Nanobody design against a Bacteroidales acyltransferase

Target acyltransferase: MIKQFFKRHFHFLIMLRAYFRYVYNTHIKVTKRSAYGYMSPNTIIEPPIFWTNQSLVYLDTCKIRRGMVLINSAGKFVVKKYSAIALNCTVVTGNHKPTVGVPHLVLGSAHINDTESDIIVEEEVWIGMNCTLLCGAHIGRGAIIGACSMVNKEIPPYAVAVGSPARVIASVFTIDEIIKHEERIYPEKERFSRVFLEELFATYFEGKKSIGLDNLSGDLEEIVRNKKAQFGLVY

Starting nanobody: QVQLQESGGGLVQAGGSLRLSCAASGNPFGPESLGWYRQAPGKEREFVAAINIGGSTNYADSVKGRFTISRDNAKNTVYLQMNSLKPEDTAVYYCASRFSGYWGQGTQVTVSS

Co-folded model of the target and the binder:
Amino acid sequence: MIKQFFKRHFHFLIMLRAYFRYVYNTHIKVTKRSAYGYMSPNTIIEPPIFWTNQSLVYLDTCKIRRGMVLINSAGKFVVKKYSAIALNCTVVTGNHKPTVGVPHLVLGSAHINDTESDIIVEEEVWIGMNCTLLCGAHIGRGAIIGACSMVNKEIPPYAVAVGSPARVIASVFTIDEIIKHEERIYPEKERFSRVFLEELFATYFEGKKSIGLDNLSGDLEEIVRNKKAQFGLVY
Amino acid sequence: QVQLQESGGGLVQAGGSLRLSCAASGNPFGPESLGWYRQAPGKEREFVAAINIGGSTNYADSVKGRFTISRDNAKNTVYLQMNSLKPEDTAVYYCASRFSGYWGQGTQVTVSS
């Protein structure tokens, strides 16, 4: 009876410690800017968020909604300025290669023939809720990833991509609209040239329509100015 | 900001080889997805080859089988090995950051017959 009493209490204490460690890691540690590889002061994150290796997470002037899970060991996760990631997204930088004679149960711990790559979300990307980013993902500036999509390869700049695996279905803007857009938002040295955009559109957007609007005036400009100030944007 | 520095251009006889390098710097967040473009006199700039961060490659049809693009992520450098060069390969070769819009200054490649 004394041994059973200690065994039950010891098991309960182990469970309680594991619970509080989980809560700390997902709600408190993730708010500590010094634990990141980089986190700008104006980046907004919403716990709970699970970072396997937070020191390899780089966040610049972006917003990440609650429920994100990152599984990485040596892979960087990079989210560049003006990007927004919606609820419950998953990011996995690594891949365990099935290997003859190795049961799948041990692949993850044995690390035999693993591949790993950085996952980079470029500037001004909008990732819908419940998206998954896998090894090989690289999402170009201004792209939109539809909710519930899986990205395992490059998504070109200003693409609208949906599905599992994600496929380009549209551009966000026309070439002329991108040039106008970037003149207002990006320094000249960071802007895509017309030559680059023409090659991009010929490669990825032939026969596809754009979805964006060019209607910013009057009251809309004031709303945008106020929101820019809330994020501390200086452009 | 990203800065791109090309090197390795020069004069070579037809059938010869050159290796171009593009070193990227100024990206605090890691490696770049880089590509090569070229512009011959009086012609428009055209795509040559690209390599993504994960090492997947893409080539223009005119250079497939002759050119090989590779990368060294530790040095953030991309290489273009150009074999079996032809006079029509004569151009200024530019390195570009495919997802960030930066261009290098270009390096001249001249293939004599």

The site combined a largely hydrophobic strand patch (Y58, V78, I120), loops rich in charged residues (E122, E123, E154, K189 to R191), and a helix carrying V195, F196 and E199. Initially, binder F29 in CDR1 lay on the strand patch, N52 in CDR2 hydrogen-bonded to target E154, and F99 in CDR3 sat among target E122, H138, E154 and P157. The framework rested against the helix.

All structures and binding effects here came from computation rather than experiment. Both chains are numbered sequentially, without an antibody numbering scheme. Mutations always refer to the binder, and each round was compared with the reference, the best design up to that point.

Round 1. G30S+E32A+N58K+F99R raised predicted affinity and became the reference. In CDR2, K58 formed a salt bridge with target E199, where asparagine had made no lasting contact. R99 kept most of the phenylalanine's packing, adding a salt bridge to target E154 and a backbone hydrogen bond to R141. CDR1 positions 30 and 32 only grazed the target before and after. Pairing positive side chains with glutamates plausibly helped, though no mutation was tested alone.

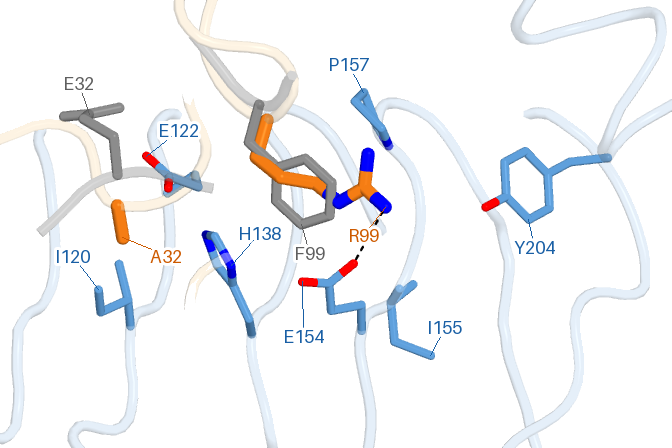
F99R and E32A near target I120, E122, H138 and E154, with old side chains gray, new ones orange and target residues blue. In every panel, a dashed line is a polar contact in that particular model; the text follows the consensus of the predictions, so the two can differ.

Round 2. N52Q+R99Y+S100G ranked far lower, and the complex could not be modelled reliably. Binder N52 and R99 had both bonded to target E154, while S100 had brushed E122, E123, R141 and F192. A longer amide at 52 and an uncharged ring at 99 may have fitted E154 poorly, and glycine may have loosened CDR3.

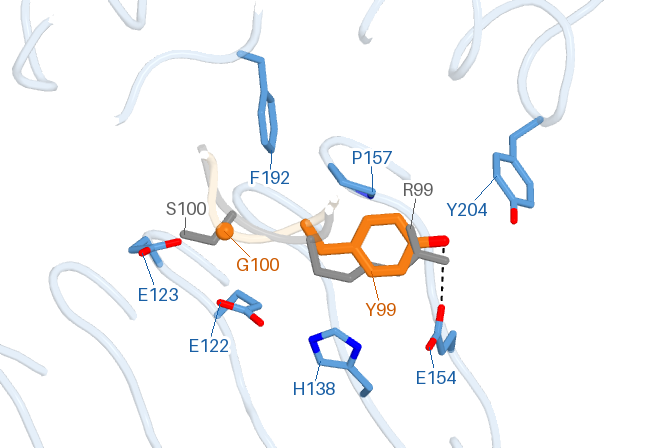
R99Y and S100G with target E122, E123, H138 and E154.

Round 3. With N27V+R98F+R99Y, computed binding dropped sharply and the binder's placement became uncertain. N27 had no persistent contact, but R98 in CDR3 had lain against target F196 and paired with E199. Aromatic rings at 98 and 99 could not reproduce the salt bridges to E199 and E154, a likely cost.

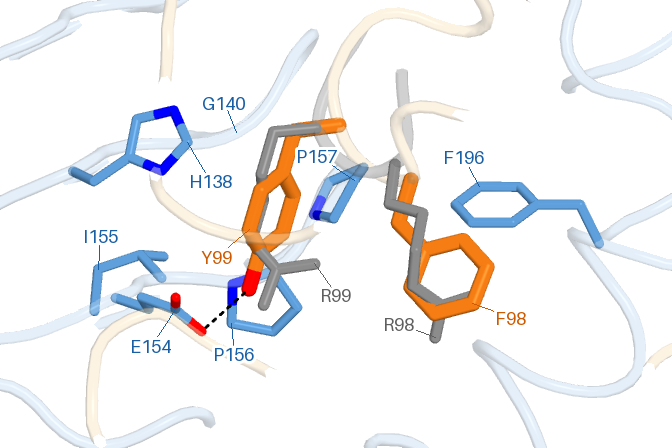
R99Y and R98F with target H138, E154, P157 and F196.

Round 4. S100T alone greatly decreased predicted affinity, leaving no dependable binding geometry. The serine's light contacts with target E122, E123, R141 and F192 did not explain so large an effect. Threonine keeps the hydroxyl but adds a methyl branch, so this part of CDR3 may have been sensitive to side-chain shape.

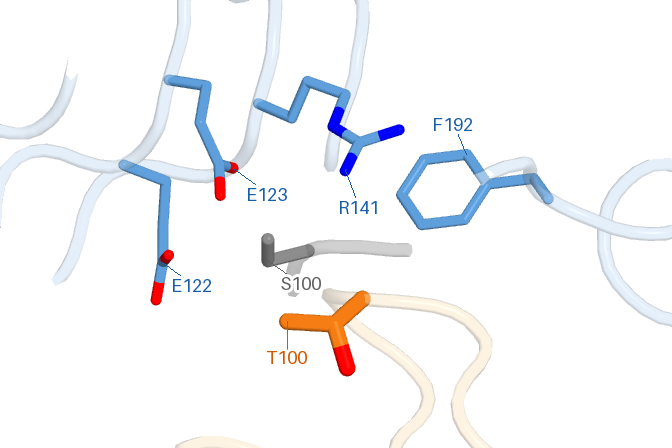
S100T with target E122, E123, R141 and F192.

Round 5. N27D left predicted affinity about the same, and the reference was retained. Neither side chain at this CDR1 position engaged the target consistently. Elsewhere, binder F29 lost contact with target Y38 and D60, and N52 lost its hydrogen bond to E154, apparently at little cost.

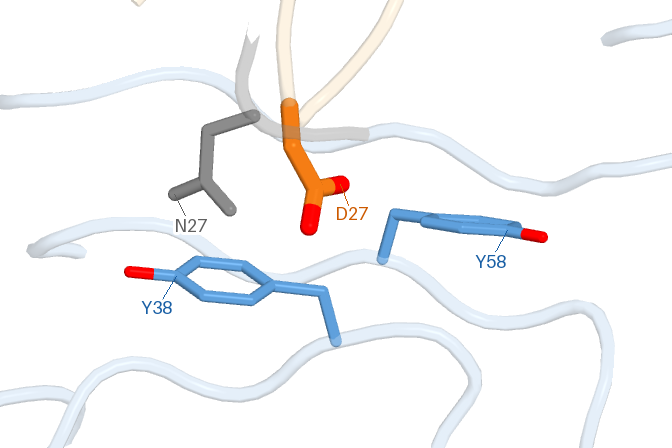
N27D with target Y38 and Y58.

Round 6. P28I+F29L+S33G ranked much lower and yielded no trustworthy complex. Binder P28 had rested on target Y38 and Y58, F29 had covered a surface including Y58, V78 and K80, and S33 had skimmed H138. Losing the aromatic ring may have reduced packing, while removing proline and adding glycine may have made CDR1 too flexible.

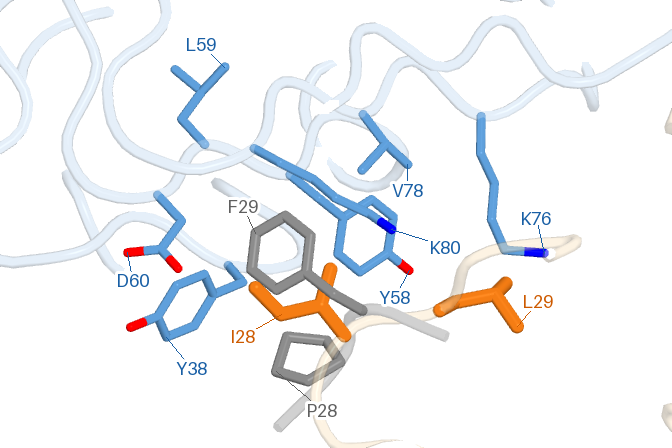
F29L and P28I with target Y38, Y58, D60, V78 and K80.

Round 7. N52I sent computed binding steeply down, with no reliable placement on the target. Asparagine had touched and hydrogen-bonded to target E154. Since that bond had vanished harmlessly in round 5, the likelier problem was a branched hydrophobic side chain beside a carboxylate, or a change in the shape of CDR2.

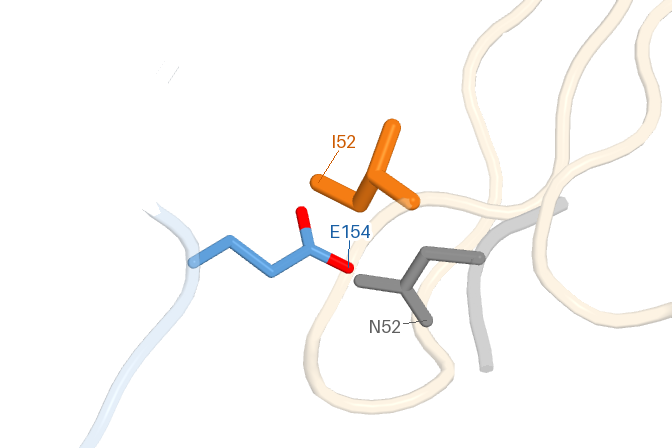
N52I, laid onto the earlier design's pose, with target E154.

Round 8. L34M increased predicted affinity and was carried forward into the new reference. Neither leucine nor methionine made steady contact with the target, so the effect was presumably indirect, perhaps through the packing beneath CDR1. Binder P28 moved from target Y38 toward V78, S30 settled against I120, and S33 gained a hydrogen bond to E154. Meanwhile, F29 left Y38 and Y58.

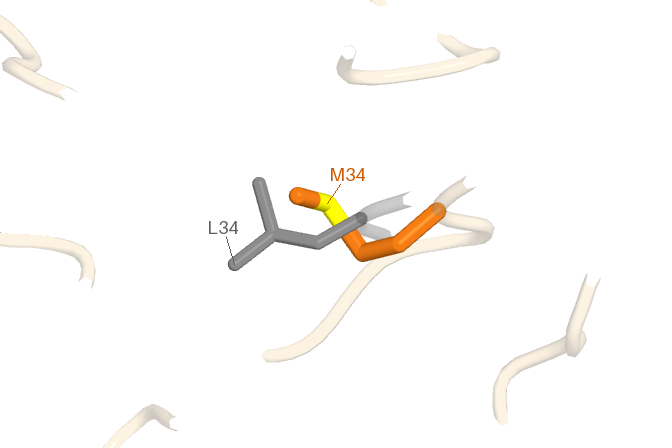
L34M, with no target residue close enough to be drawn.

Round 9. For P28W+S30K+R98I+R99F, predicted affinity was far lower and the binding mode unresolved. Binder P28 had contacted target Y58 and V78, and S30 had contacted I120, so larger replacements may have crowded the strand patch. As in round 3, both CDR3 arginines were also removed, depriving target E199 and E154 of those charged partners.

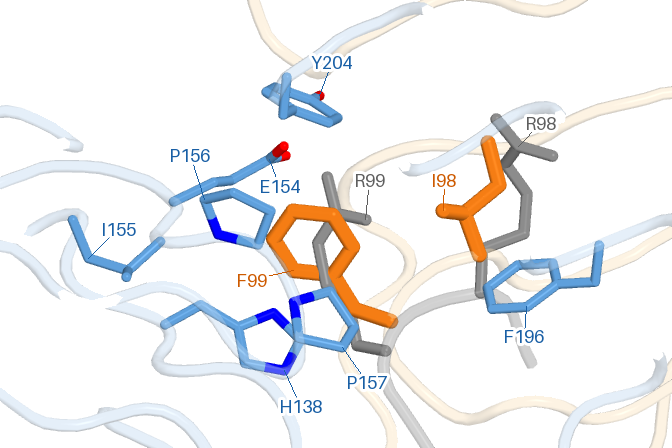
R99F and R98I with target H138, E154, P157 and F196.

Round 10. P28V+S97Y+R99F+G101L ranked far below the reference, without a credible docked arrangement. The mutations replaced the proline on the strand patch, enlarged a serine that had grazed target F192, and removed the salt bridge to E154. Binder G101 had made a backbone hydrogen bond with target R191, a close approach that leucine might have obstructed.

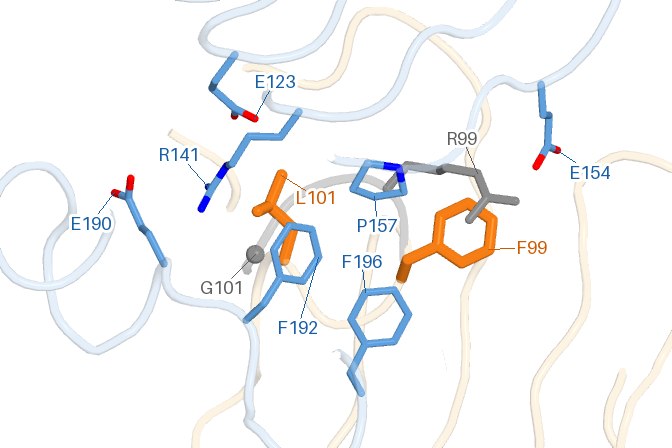
R99F and G101L, laid onto the earlier design's pose, with target R141, E154, E190 and F192.

Round 11. P28I+R99F+S100G lowered computed binding substantially. Here the new contacts could be read: I28 lay against target Y38, Y58 and D60, having lost the proline's contact with V78. F99 kept the backbone bond to R141 and reached P156 and P157, but had no salt bridge to E154. G100 exchanged the serine's hydrogen bond to E123 for a backbone bond to R141. The bonds from binder S33 to E154 and G101 to R191 also disappeared, suggesting that added hydrophobic packing did not repay the lost polar interactions.

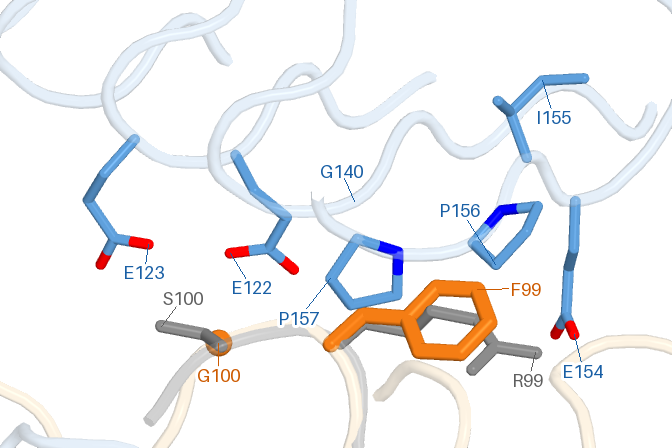
R99F and S100G with target E122, E123, E154 and P157.

Round 12. Predicted affinity decreased steeply with R99L+S100H+G101Y, and no well-defined complex emerged. These consecutive CDR3 positions had bonded to target E154, R141, E123 and R191. Leucine could not pair with a glutamate, and rings in place of serine and glycine probably crowded the loop.

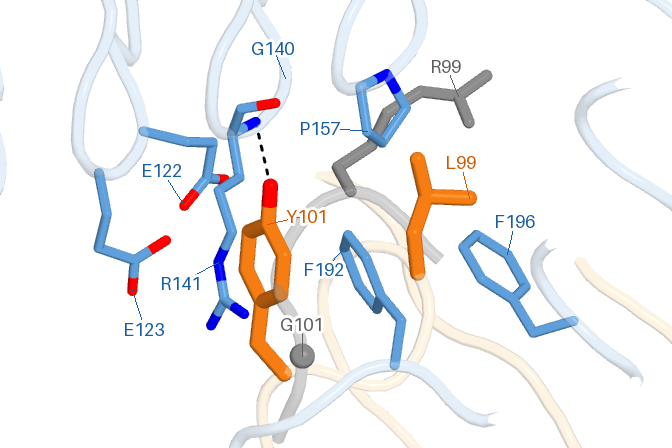
R99L and G101Y with target E122, E123, R141 and F192.

Round 13. Y102R by itself ranked much lower, leaving the binder's position in doubt. The CDR3 tyrosine had hydrogen-bonded to target E123 and lain against E190. Nearby glutamates were thus not enough to favor arginine. The ring and hydroxyl may have supplied a specific fit, and target K81 and K189 may have repelled a positive charge.

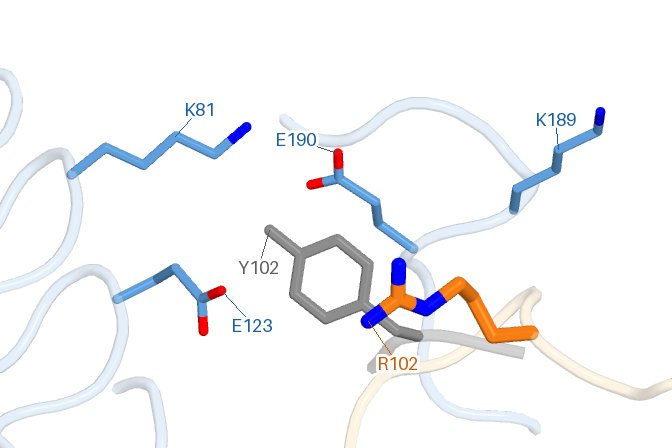
Y102R with target K81, E123, K189 and E190.

Round 14. Computed binding went far down for S100H+G101R+Y102D, again without a dependable model of the complex. Binder S100 and Y102 had both hydrogen-bonded to target E123, and G101 had met the backbone of R191. The mutations added bulk at 100 and 101 and put a negative charge near E123 and E190, any of which could have contributed.

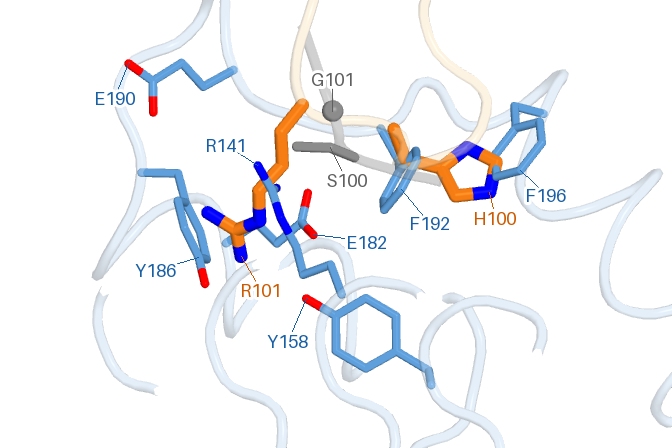
G101R and S100H, laid onto the earlier design's pose, with target R141, E190, F192 and F196.

Round 15. P28M+S30N+R99N made predicted affinity much higher and became the reference. M28 spread across target Y38, Y58, D60 and K80, where proline had touched Y58 and V78. N30 kept the contact with I120 and added hydrogen bonds to K80 and E122, as suits an amide that can both accept and donate. N99 replaced the salt bridge to E154 with a hydrogen bond and retained the backbone bond to R141, while binder S100 gained its own bond to R141. Position 99 therefore did not require a charge, although the gain could not be assigned to any one mutation.

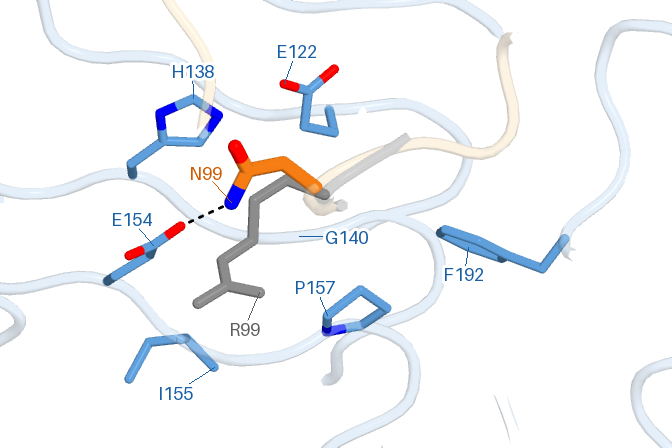
R99N with target E122, H138, G140 and E154.

The round 15 design was the best overall. It carried P28M+G30N+E32A+L34M+N58K+F99N relative to the start, ranked far higher, and had a confidently predicted interface.

Final nanobody: QVQLQESGGGLVQAGGSLRLSCAASGNMFNPASMGWYRQAPGKEREFVAAINIGGSTKYADSVKGRFTISRDNAKNTVYLQMNSLKPEDTAVYYCASRNSGYWGQGTQVTVSS

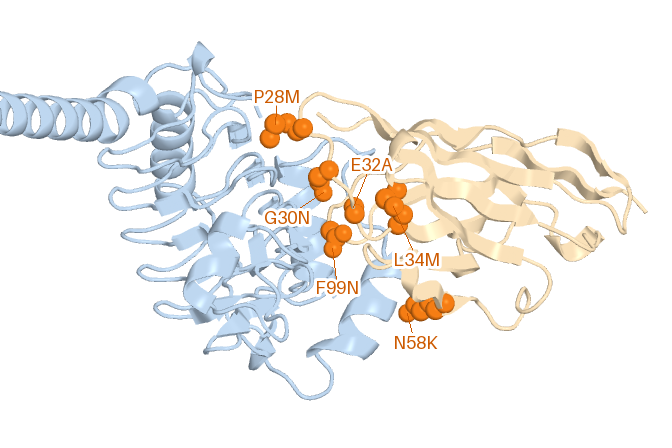
The whole final complex, with the target pale blue, the binder pale orange and side chains that differ from the start as orange spheres.

Against this target, the predictions favored a polar CDR3 with closely fitting backbone contacts. Position 99 did best with a side chain able to bond to target E154, asparagine in the final design. Serine at 100 and tyrosine at 102 engaged target E123, while G101 and framework W103 bonded to the backbone around K189 to R191. Positive side chains at binder 58 and 98 paired with target E199. In CDR1, the favored combination was a flexible hydrophobic methionine at 28, an amide at 30 between target K80 and E122, serine at 33 toward E154, and methionine at 34 in a supporting role.

The predictions argued most directly against threonine at 100, isoleucine at 52 and arginine at 102, each tested alone. On the weaker evidence of combined mutations, they also disfavored hydrophobic or aromatic replacements at 98 and 99 and any added bulk at 100 and 101.